User: I have a minibinder for the DNA sulfur modification protein DndE from Methanomicrobia. How does it sit?

Target: MRSSFYRLRISEKATFRLSQLKGKTGLTPNIICRIAICYSLNDPSIPNPADYDERGQEINRYSLTGEWDTFFIALVKERCIHDKLDPEEDLYDQLRAHLNRGVFGIFPQIKSLGDFRILLVHQAAGIKSGMLSEGHSHGKN

Starting design: MSIIEKIKDALLEFVEDSNMDSDNKEEAIELVDKDVANDSVLLKIMKIVIEAYLDNFSGDDDDDDSSRKKLRKLLRHLRQYFMLKLLRL

Predicted starting complex, target first:
């Protein structure tokens, strides 16, 4: 059962981008990953685990989530139910997919800690029912 | 209204309308009254409430649509709280 795991491995590209985000922001990878998961959860599309290899960094689940493990697991399980996936069998693959997708999503927006704070404010203020469901393929502007 | 007050209200609303065991409801309500602004207390309440809900959700069609909506609302407020907490770092 994939719901009983202690470690996950992210893609090679996500590993490199996390290192760069740490350098640009001064934040630990655990903090960046927690925000990446939340960022991906705002995307109404279902991420595909097959898009992301497992050749990158191994992450200890409880270091990633810290004291908020129940919260992050609940978020992903509830999202699985919403997506008509299995919250037990699909948990590992979906958590990994959301984490990878989130890292790729936040990376181009963040050149500094200031950019990261702007992203947090936008995400906290912009999370409303249905606002992000209208296709998120935004252009360069 | 503060995000802590929103979380407190959403917790009580979820607990009141849920089909949780009455002992778990009483425990959750007591913890909310003590100090929900303390992260350790909040995390404990959240674990009791969410695990009780998830343990009672078997995957069969039942009348849990109202409870699921209230859980999503609670999780939305908790996510907002978590992001705002990170801004204070």
């Amino acid at each position: 059962m994939r719901s009983s795991f202690y470690r996950l491995r992210i893609s090679e590209k996500a590993t490199f981008r996390l290192s760069q985000l740490k350098g640009k922001t001064g934040l630990t990878p655990n903090i960046i990953c927690r925000i990446a998961i939340c960022y991906s959860l705002n995307d109404p599309s279902i991420p595909n685990p097959a898009d992301y290899d497992e050749r990158g960094q191994e992450i200890n689940r409880y270091s990633l989530t810290g004291e908020w493990d129940t919260f992050f697991i609940a978020l992903v399980k509830e999202r699985c139910i919403h997506d008509k996936l299995d919250p037990e069998e699909d948990l590992y693959d979906q958590l990994r997919a959301h984490l990878n997708r989130g890292v790729f999503g936040i990376f181009p927006q963040i050149k500094s800690l200031g950019d990261f704070r702007i992203l947090l404010v936008h995400q906290a203020a912009g999370i409303k029912s249905g606002m992000l469901s209208e296709g998120h393929s935004h252009g360069k502007n | 209204m503060s995000i802590i007050e929103k979380i407190k209200d959403a917790l009580l609303e979820f607990v009141e309308d849920s089909n949780m065991d009455s002992d778990n409801k009483e425990e959750a309500i007591e913890l909310v009254d003590k100090d929900v602004a303390n992260d350790s207390v909040l995390l404990k309440i959240m674990k009791i409430v969410i695990e009780a809900y998830l343990d009672n959700f078997s995957g069969d069609d039942d009348d849990d649509d109202s409870s699921r909506k209230k859980l999503r609302k609670l999780l939305r407020h908790l996510r907002q709280y978590f992001m705002l907490k990170l801004l204070r770092l």

Advisor: Every structure and outcome here is a computed prediction, with no laboratory measurement behind it. The binder docks mainly through helices 3 and 4. Helix 3 runs past the target's E67, W68, T70 and F71. Helix 4 sets F82, M83, L86 and L87 against a largely hydrophobic surface including target I35, C38, F71 and L120, while its R72 forms a salt bridge with target E78.

User: Take L to N at position 43, L to W at 54, F to W at 57 and L to F at 75. Is this variant worse than its parent, the starting design?

Advisor: No, it is predicted to bind about the same. N43 hydrogen-bonds to the target's E67 backbone, W54 adds target I81 and W57 adds P87. However, F75 trades target F71 for A74, and binder L87 loses its backbone hydrogen bond to R117. Gains and losses may cancel, and the parent stays.

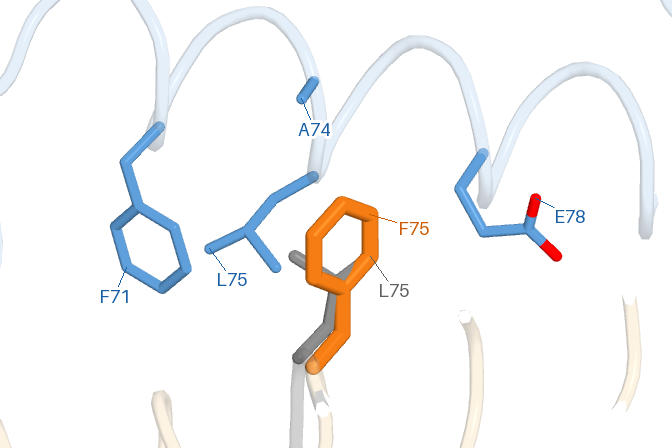
L to F at position 75 beside target F71, A74, L75 and E78, with the old side chain gray, the new one orange and target residues blue. In every panel, a dashed line is a polar contact in that particular model; only those that persist from model to model count as bonds in the text.

User: Do E to F at position 51, F to V at 57, R to L at 68 and F to M at 82 make it bind better?

Advisor: No, predicted binding is worse. F51 finds no stable partner, and the shorter V57 and L68 only graze target I81. M82 keeps target W68 and F71 but gives up R34 and F72. The thinner packing may explain the loss.

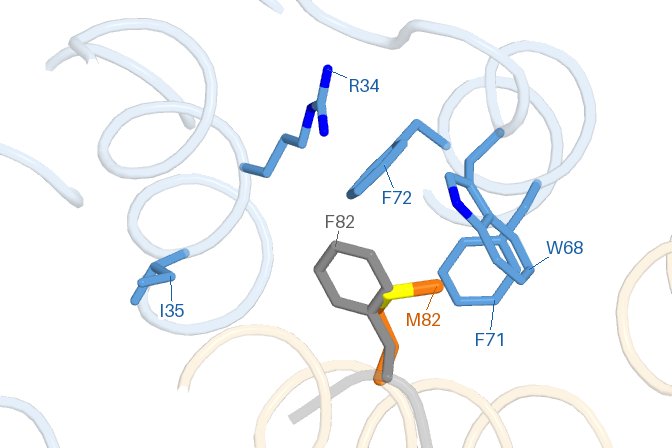
F to M at position 82 near target R34, W68, F71 and F72.

User: R to Q at position 72 with F to M at 82: tighter, looser or the same?

Advisor: Looser, by prediction. Neutral Q72 hydrogen-bonds to target H82 but cannot replace the salt bridge with E78. M82 retains the target's aromatic cluster of W68, F71 and F72, so the lost charge pair is a plausible cause, though it isn't isolated.

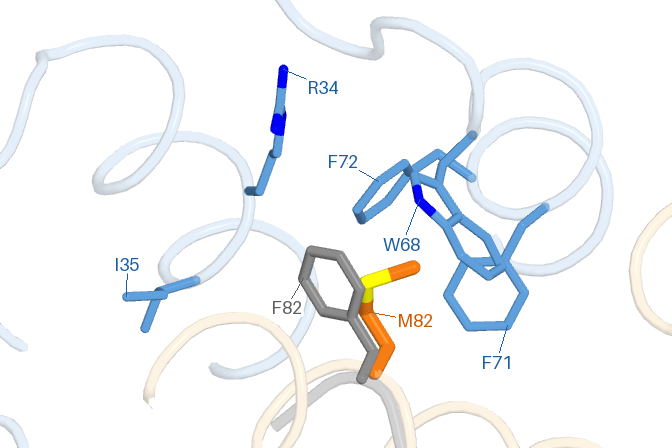
F to M at position 82 with target W68, F71 and F72.

User: Does M to Q at position 83, with L to Y at 84, improve binding?

Advisor: No, it is expected to weaken it. Q83 gains a hydrogen bond to target Q123 but leaves I35, and Y84 only brushes target A124, where leucine rested. A polar amide may be a poor trade for hydrophobic contact here.

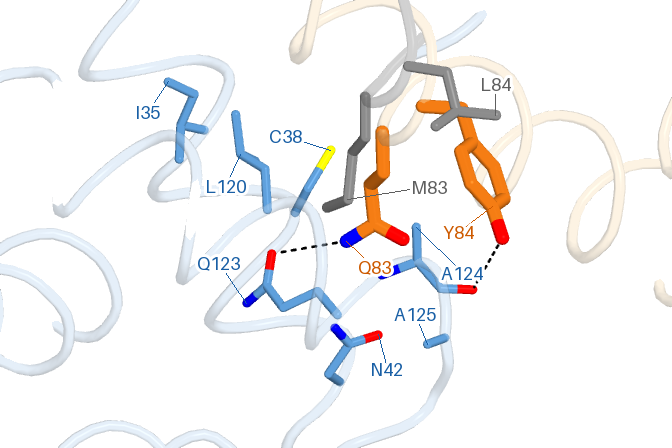
M to Q at position 83 and L to Y at 84, near target I35, C38, Q123 and A124.

User: Is it a worse binder after D to N at position 39, L to Q at 43 and R to K at 79?

Advisor: Yes, it is predicted to bind worse. Q43 hydrogen-bonds to the target's E67 backbone but loses W68, and N39 hardly reaches either. K79 preserves arginine's contacts with target C38, F71 and N42. Binder L75 also slips off F71, but no single cause stands out.

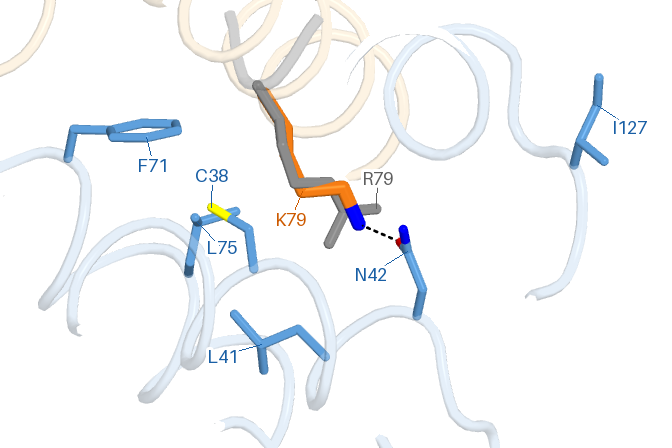
R to K at position 79 among target C38, N42, F71 and L75.

User: Do R to K at position 79, F to M at 82, M to I at 83 and L to I at 86 make it bind better?

Advisor: Yes, predicted binding goes up, and this variant becomes the parent. K79 keeps the hydrogen bond to target N42, and M82 stays in the aromatic cluster. I83 moves from target I35 and C38 toward L120 and A124, I86 adds I31, and binder R68 gains a salt bridge with E78. K79 and M82 also appear in losing variants, so the branched isoleucines may be what fits better, although neither is tried alone.

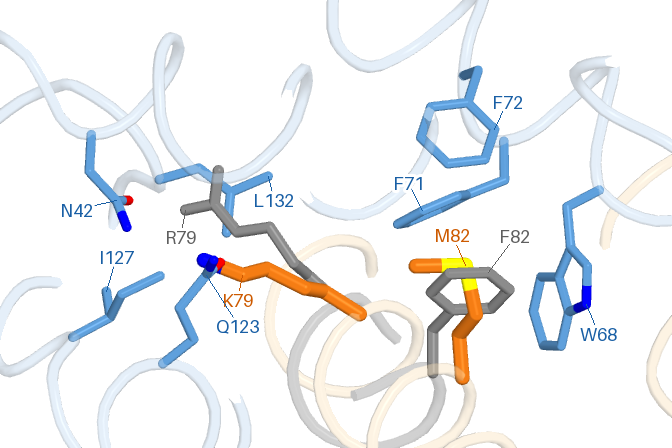
R to K at position 79 and F to M at 82, with target N42, W68, F71 and F72.

User: What is the verdict on L to I at position 43, G to L at 59 and L to Q at 89?

Advisor: Tighter, as modelled, so all three carry forward. Glycine 59 has no side chain to offer, whereas leucine extends that loop's reach to target D86 and P87. I43 keeps target E67 and W68, and Q89 stays at the fringe. The added loop contact is the most visible candidate for the gain.

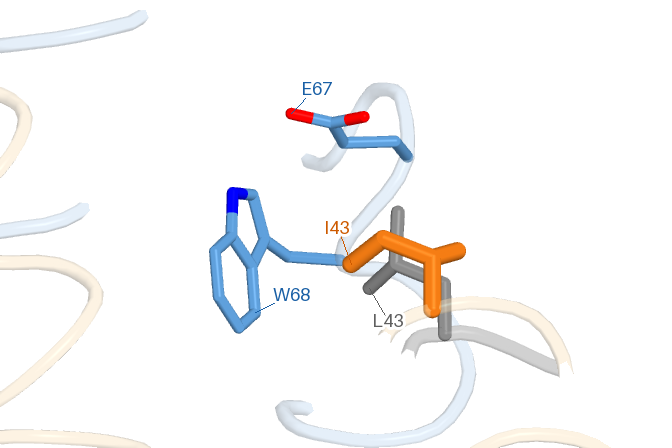
L to I at position 43 beside target E67 and W68.

User: Does D to E at position 63, with L to P at 75, improve binding?

Advisor: No, predicted binding is far worse, with no reliable placement of the binder. In the parent, D63 hydrogen-bonds to target H82, and binder L75 lies against the target's F71, A74 and L75. Proline lacks the backbone NH that a helix needs, so it probably disrupts helix 4.

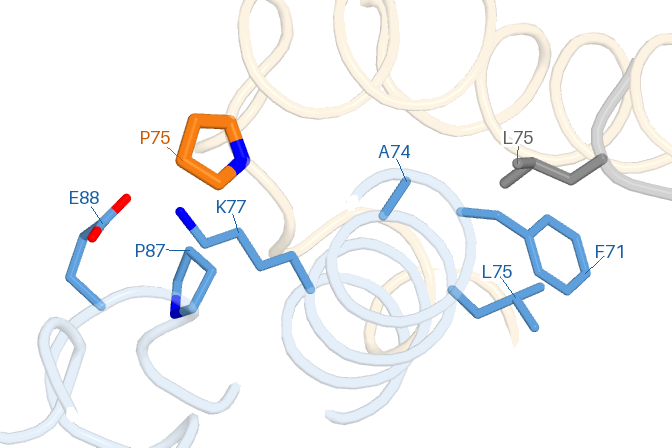
L to P at position 75, overlaid on the parent's pose, near target F71, A74 and L75.

User: Is it worse after E to D at position 51, R to M at 72, I to F at 83 and L to Y at 87?

Advisor: Yes, the prediction is weaker binding. D51 loses the hydrogen bond to target T70, M72 cannot form the E78 salt bridge, and binder D63 lets go of H82. F83 and Y87 touch more of the target's hydrophobic surface, which apparently doesn't compensate.

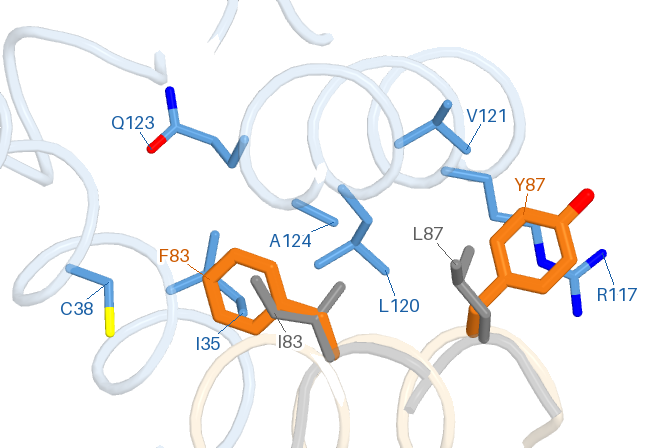
I to F at position 83 and L to Y at 87, with target I35, C38, R117, L120 and V121.

User: Do D to S at position 63, K to R at 79, I to Y at 83 and I to F at 86 make it bind better?

Advisor: No, it is expected to bind far worse. S63 loses target H82, and binder L59 leaves D86 and P87. R79 hydrogen-bonds to target N42 but leaves F71. Y83 hydrogen-bonds to Q123, while F86 abandons I31 and L120 for R34. The two rings may be too bulky for this surface.

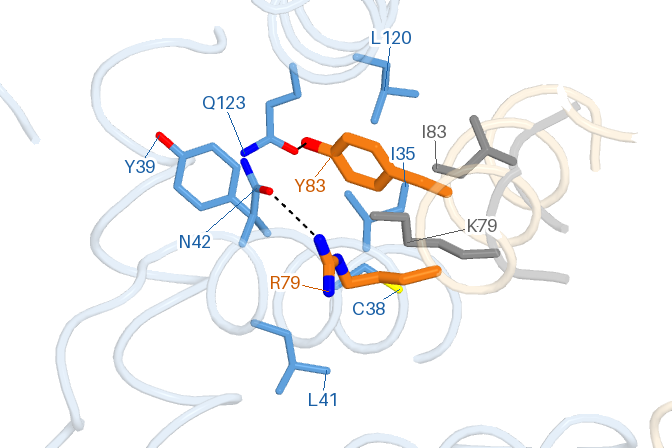
I to Y at position 83 and K to R at 79, near target I35, C38, N42 and Q123.

User: K to F at position 79, Q to M at 80, Y to F at 81 and I to E at 83: tighter, looser or the same?

Advisor: Much looser in the prediction, which settles on no dependable pose. E83 would put a charge where isoleucine meets target L120 and A124, and F79 a rigid ring where flexible lysine lies along C38 and F71. Either could be responsible, and the milder changes at 80 and 81 can't be judged separately.

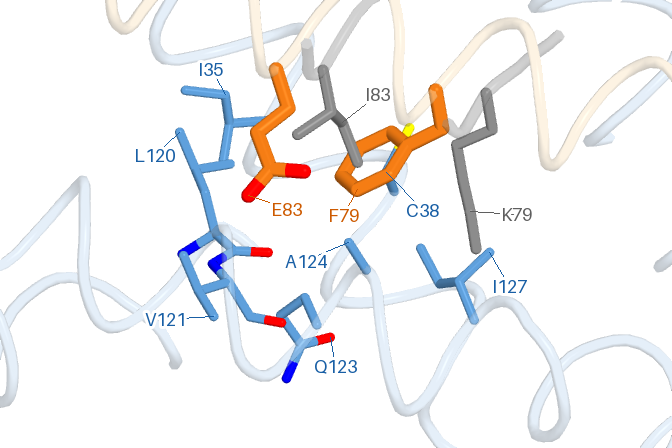
K to F at position 79 and I to E at 83, with target C38, L120, Q123 and A124.

User: Does E to K at position 27, with M to T at 46, improve binding?

Advisor: Yes, it is predicted to, and this is the new parent. Neither new residue makes lasting contact with the target. Yet as position 46 withdraws from target W68, binder K47 settles against that ring and gains a salt bridge and a backbone hydrogen bond with E67. The smaller threonine may make room for it, though an effect of K27 can't be excluded.

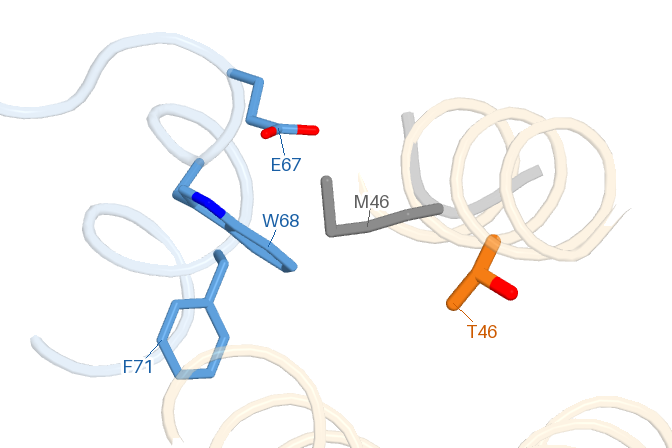
M to T at position 46 near target E67, W68 and F71.

User: Is it worse after K to L at position 47, I to S at 50 and I to M at 83?

Advisor: Yes, far worse by prediction. L47 shifts to target T70 and F71, surrendering the bonds to E67. The small S50 no longer reaches T70, and M83 leaves L120 and A124 for C38. Polar anchoring and hydrophobic contact go together, so the blame may be shared.

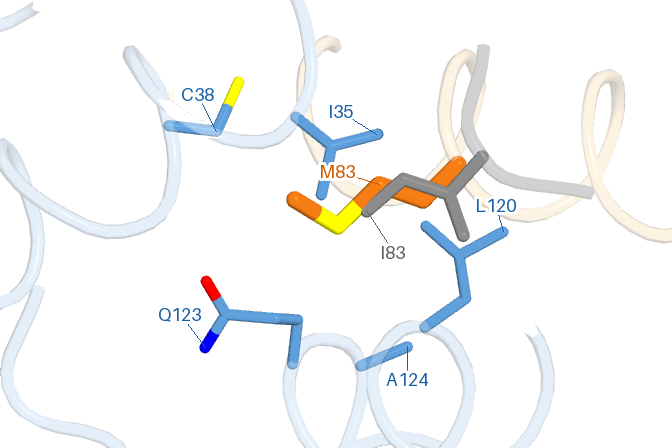
I to M at position 83 among target C38, L120, Q123 and A124.

User: Do K to D at position 47, R to M at 68 and R to Y at 72 make it bind better?

Advisor: No, predicted binding falls sharply. D47 hydrogen-bonds to target T70 in place of pairing with E67. M68 and Y72 still touch target E78, but without salt bridges. This suggests that the acidic residues want positive partners, and mere contact is not enough.

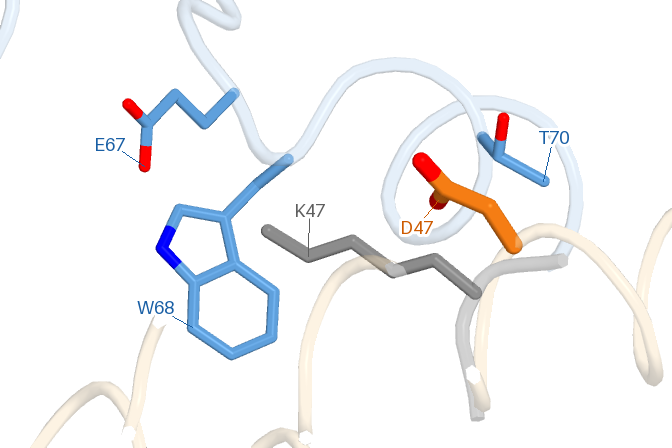
K to D at position 47 beside target E67, W68 and T70.

User: What is the verdict on D to L at position 63, R to P at 68, K to F at 79 and I to T at 83?

Advisor: Much looser, as computed, with no trustworthy docking. The substitutions remove side chains that bond to target H82, E78 and N42, and shrink the one facing L120. Proline may also distort helix 4. With no pose to inspect, these causes can't be separated.

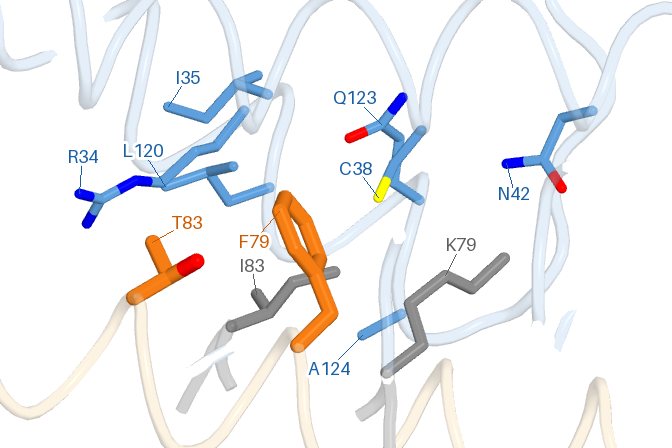
K to F at position 79 and I to T at 83, near target C38, N42, L120 and A124.

User: Does L to Y at position 78, with L to E at 87, improve binding?

Advisor: No, it is predicted to make binding far worse, and the pose moves. Y78 adds target W68, while binder K47 loses both W68 and its E67 salt bridge. E87 keeps target L120 but loses V121 and R117, despite that arginine's opposite charge. Crowding near W68 and a charge on a hydrophobic patch could both contribute.

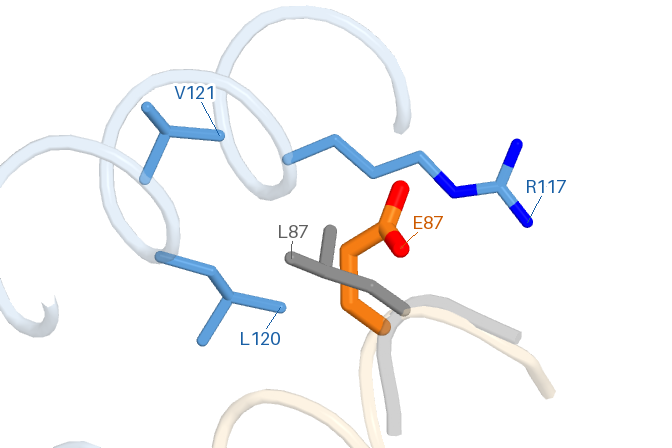
L to E at position 87 with target R117, L120 and V121.

User: Is it worse after E to D at position 30 and E to N at 51?

Advisor: No, predicted binding is about the same, so the parent stays. Position 30 remains away from the target. N51 hydrogen-bonds to target T70, which the glutamate only skims, but that bond seems to add little.

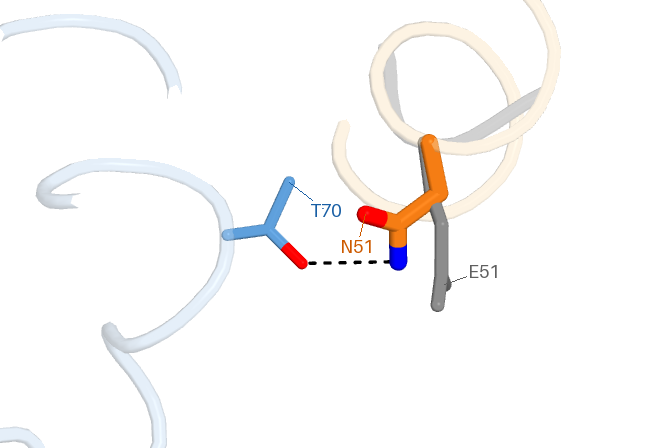
E to N at position 51 beside target T70.

User: Which design is best overall, and what does this target want?

Advisor: The current parent is best, and is predicted to bind far better than the start. It carries K27, I43, T46, L59, K79, M82, I83, I86 and Q89.

Final design: MSIIEKIKDALLEFVEDSNMDSDNKEKAIELVDKDVANDSVLIKITKIVIEAYLDNFSLDDDDDDSSRKKLRKLLRHLKQYMILKILRQ

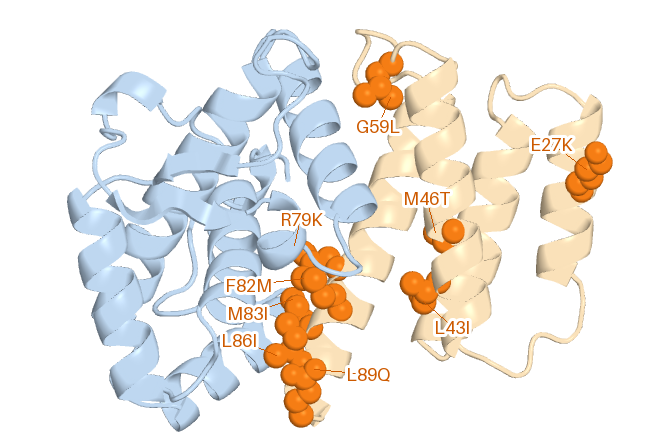
The whole final complex, with the target pale blue, the binder pale orange and side chains that differ from the start as orange spheres.

The predictions favor an intact helix 4 with medium-sized hydrophobic side chains. Binder L75, L78 and M82 gather around target F71, while I83, I86 and L87 cover the patch formed by I31, I35, L120, V121 and A124. Position 79 suits a long, flexible residue such as lysine, which lies along target C38 and F71 and hydrogen-bonds to N42.

Around that core, they favor positive charges facing the target's acids: binder K47 at E67, and R68 and R72 at E78. Binder I43 against target W68, a small residue at 46, and a loop offering L59 for packing and D63 for target H82 complete the fit.

They disfavor proline in helix 4, acids at 83 or 87, aromatic rings at 79, 83 or 86, and loss of the salt bridges. Since every variant combines substitutions, these remain inferences about individual positions.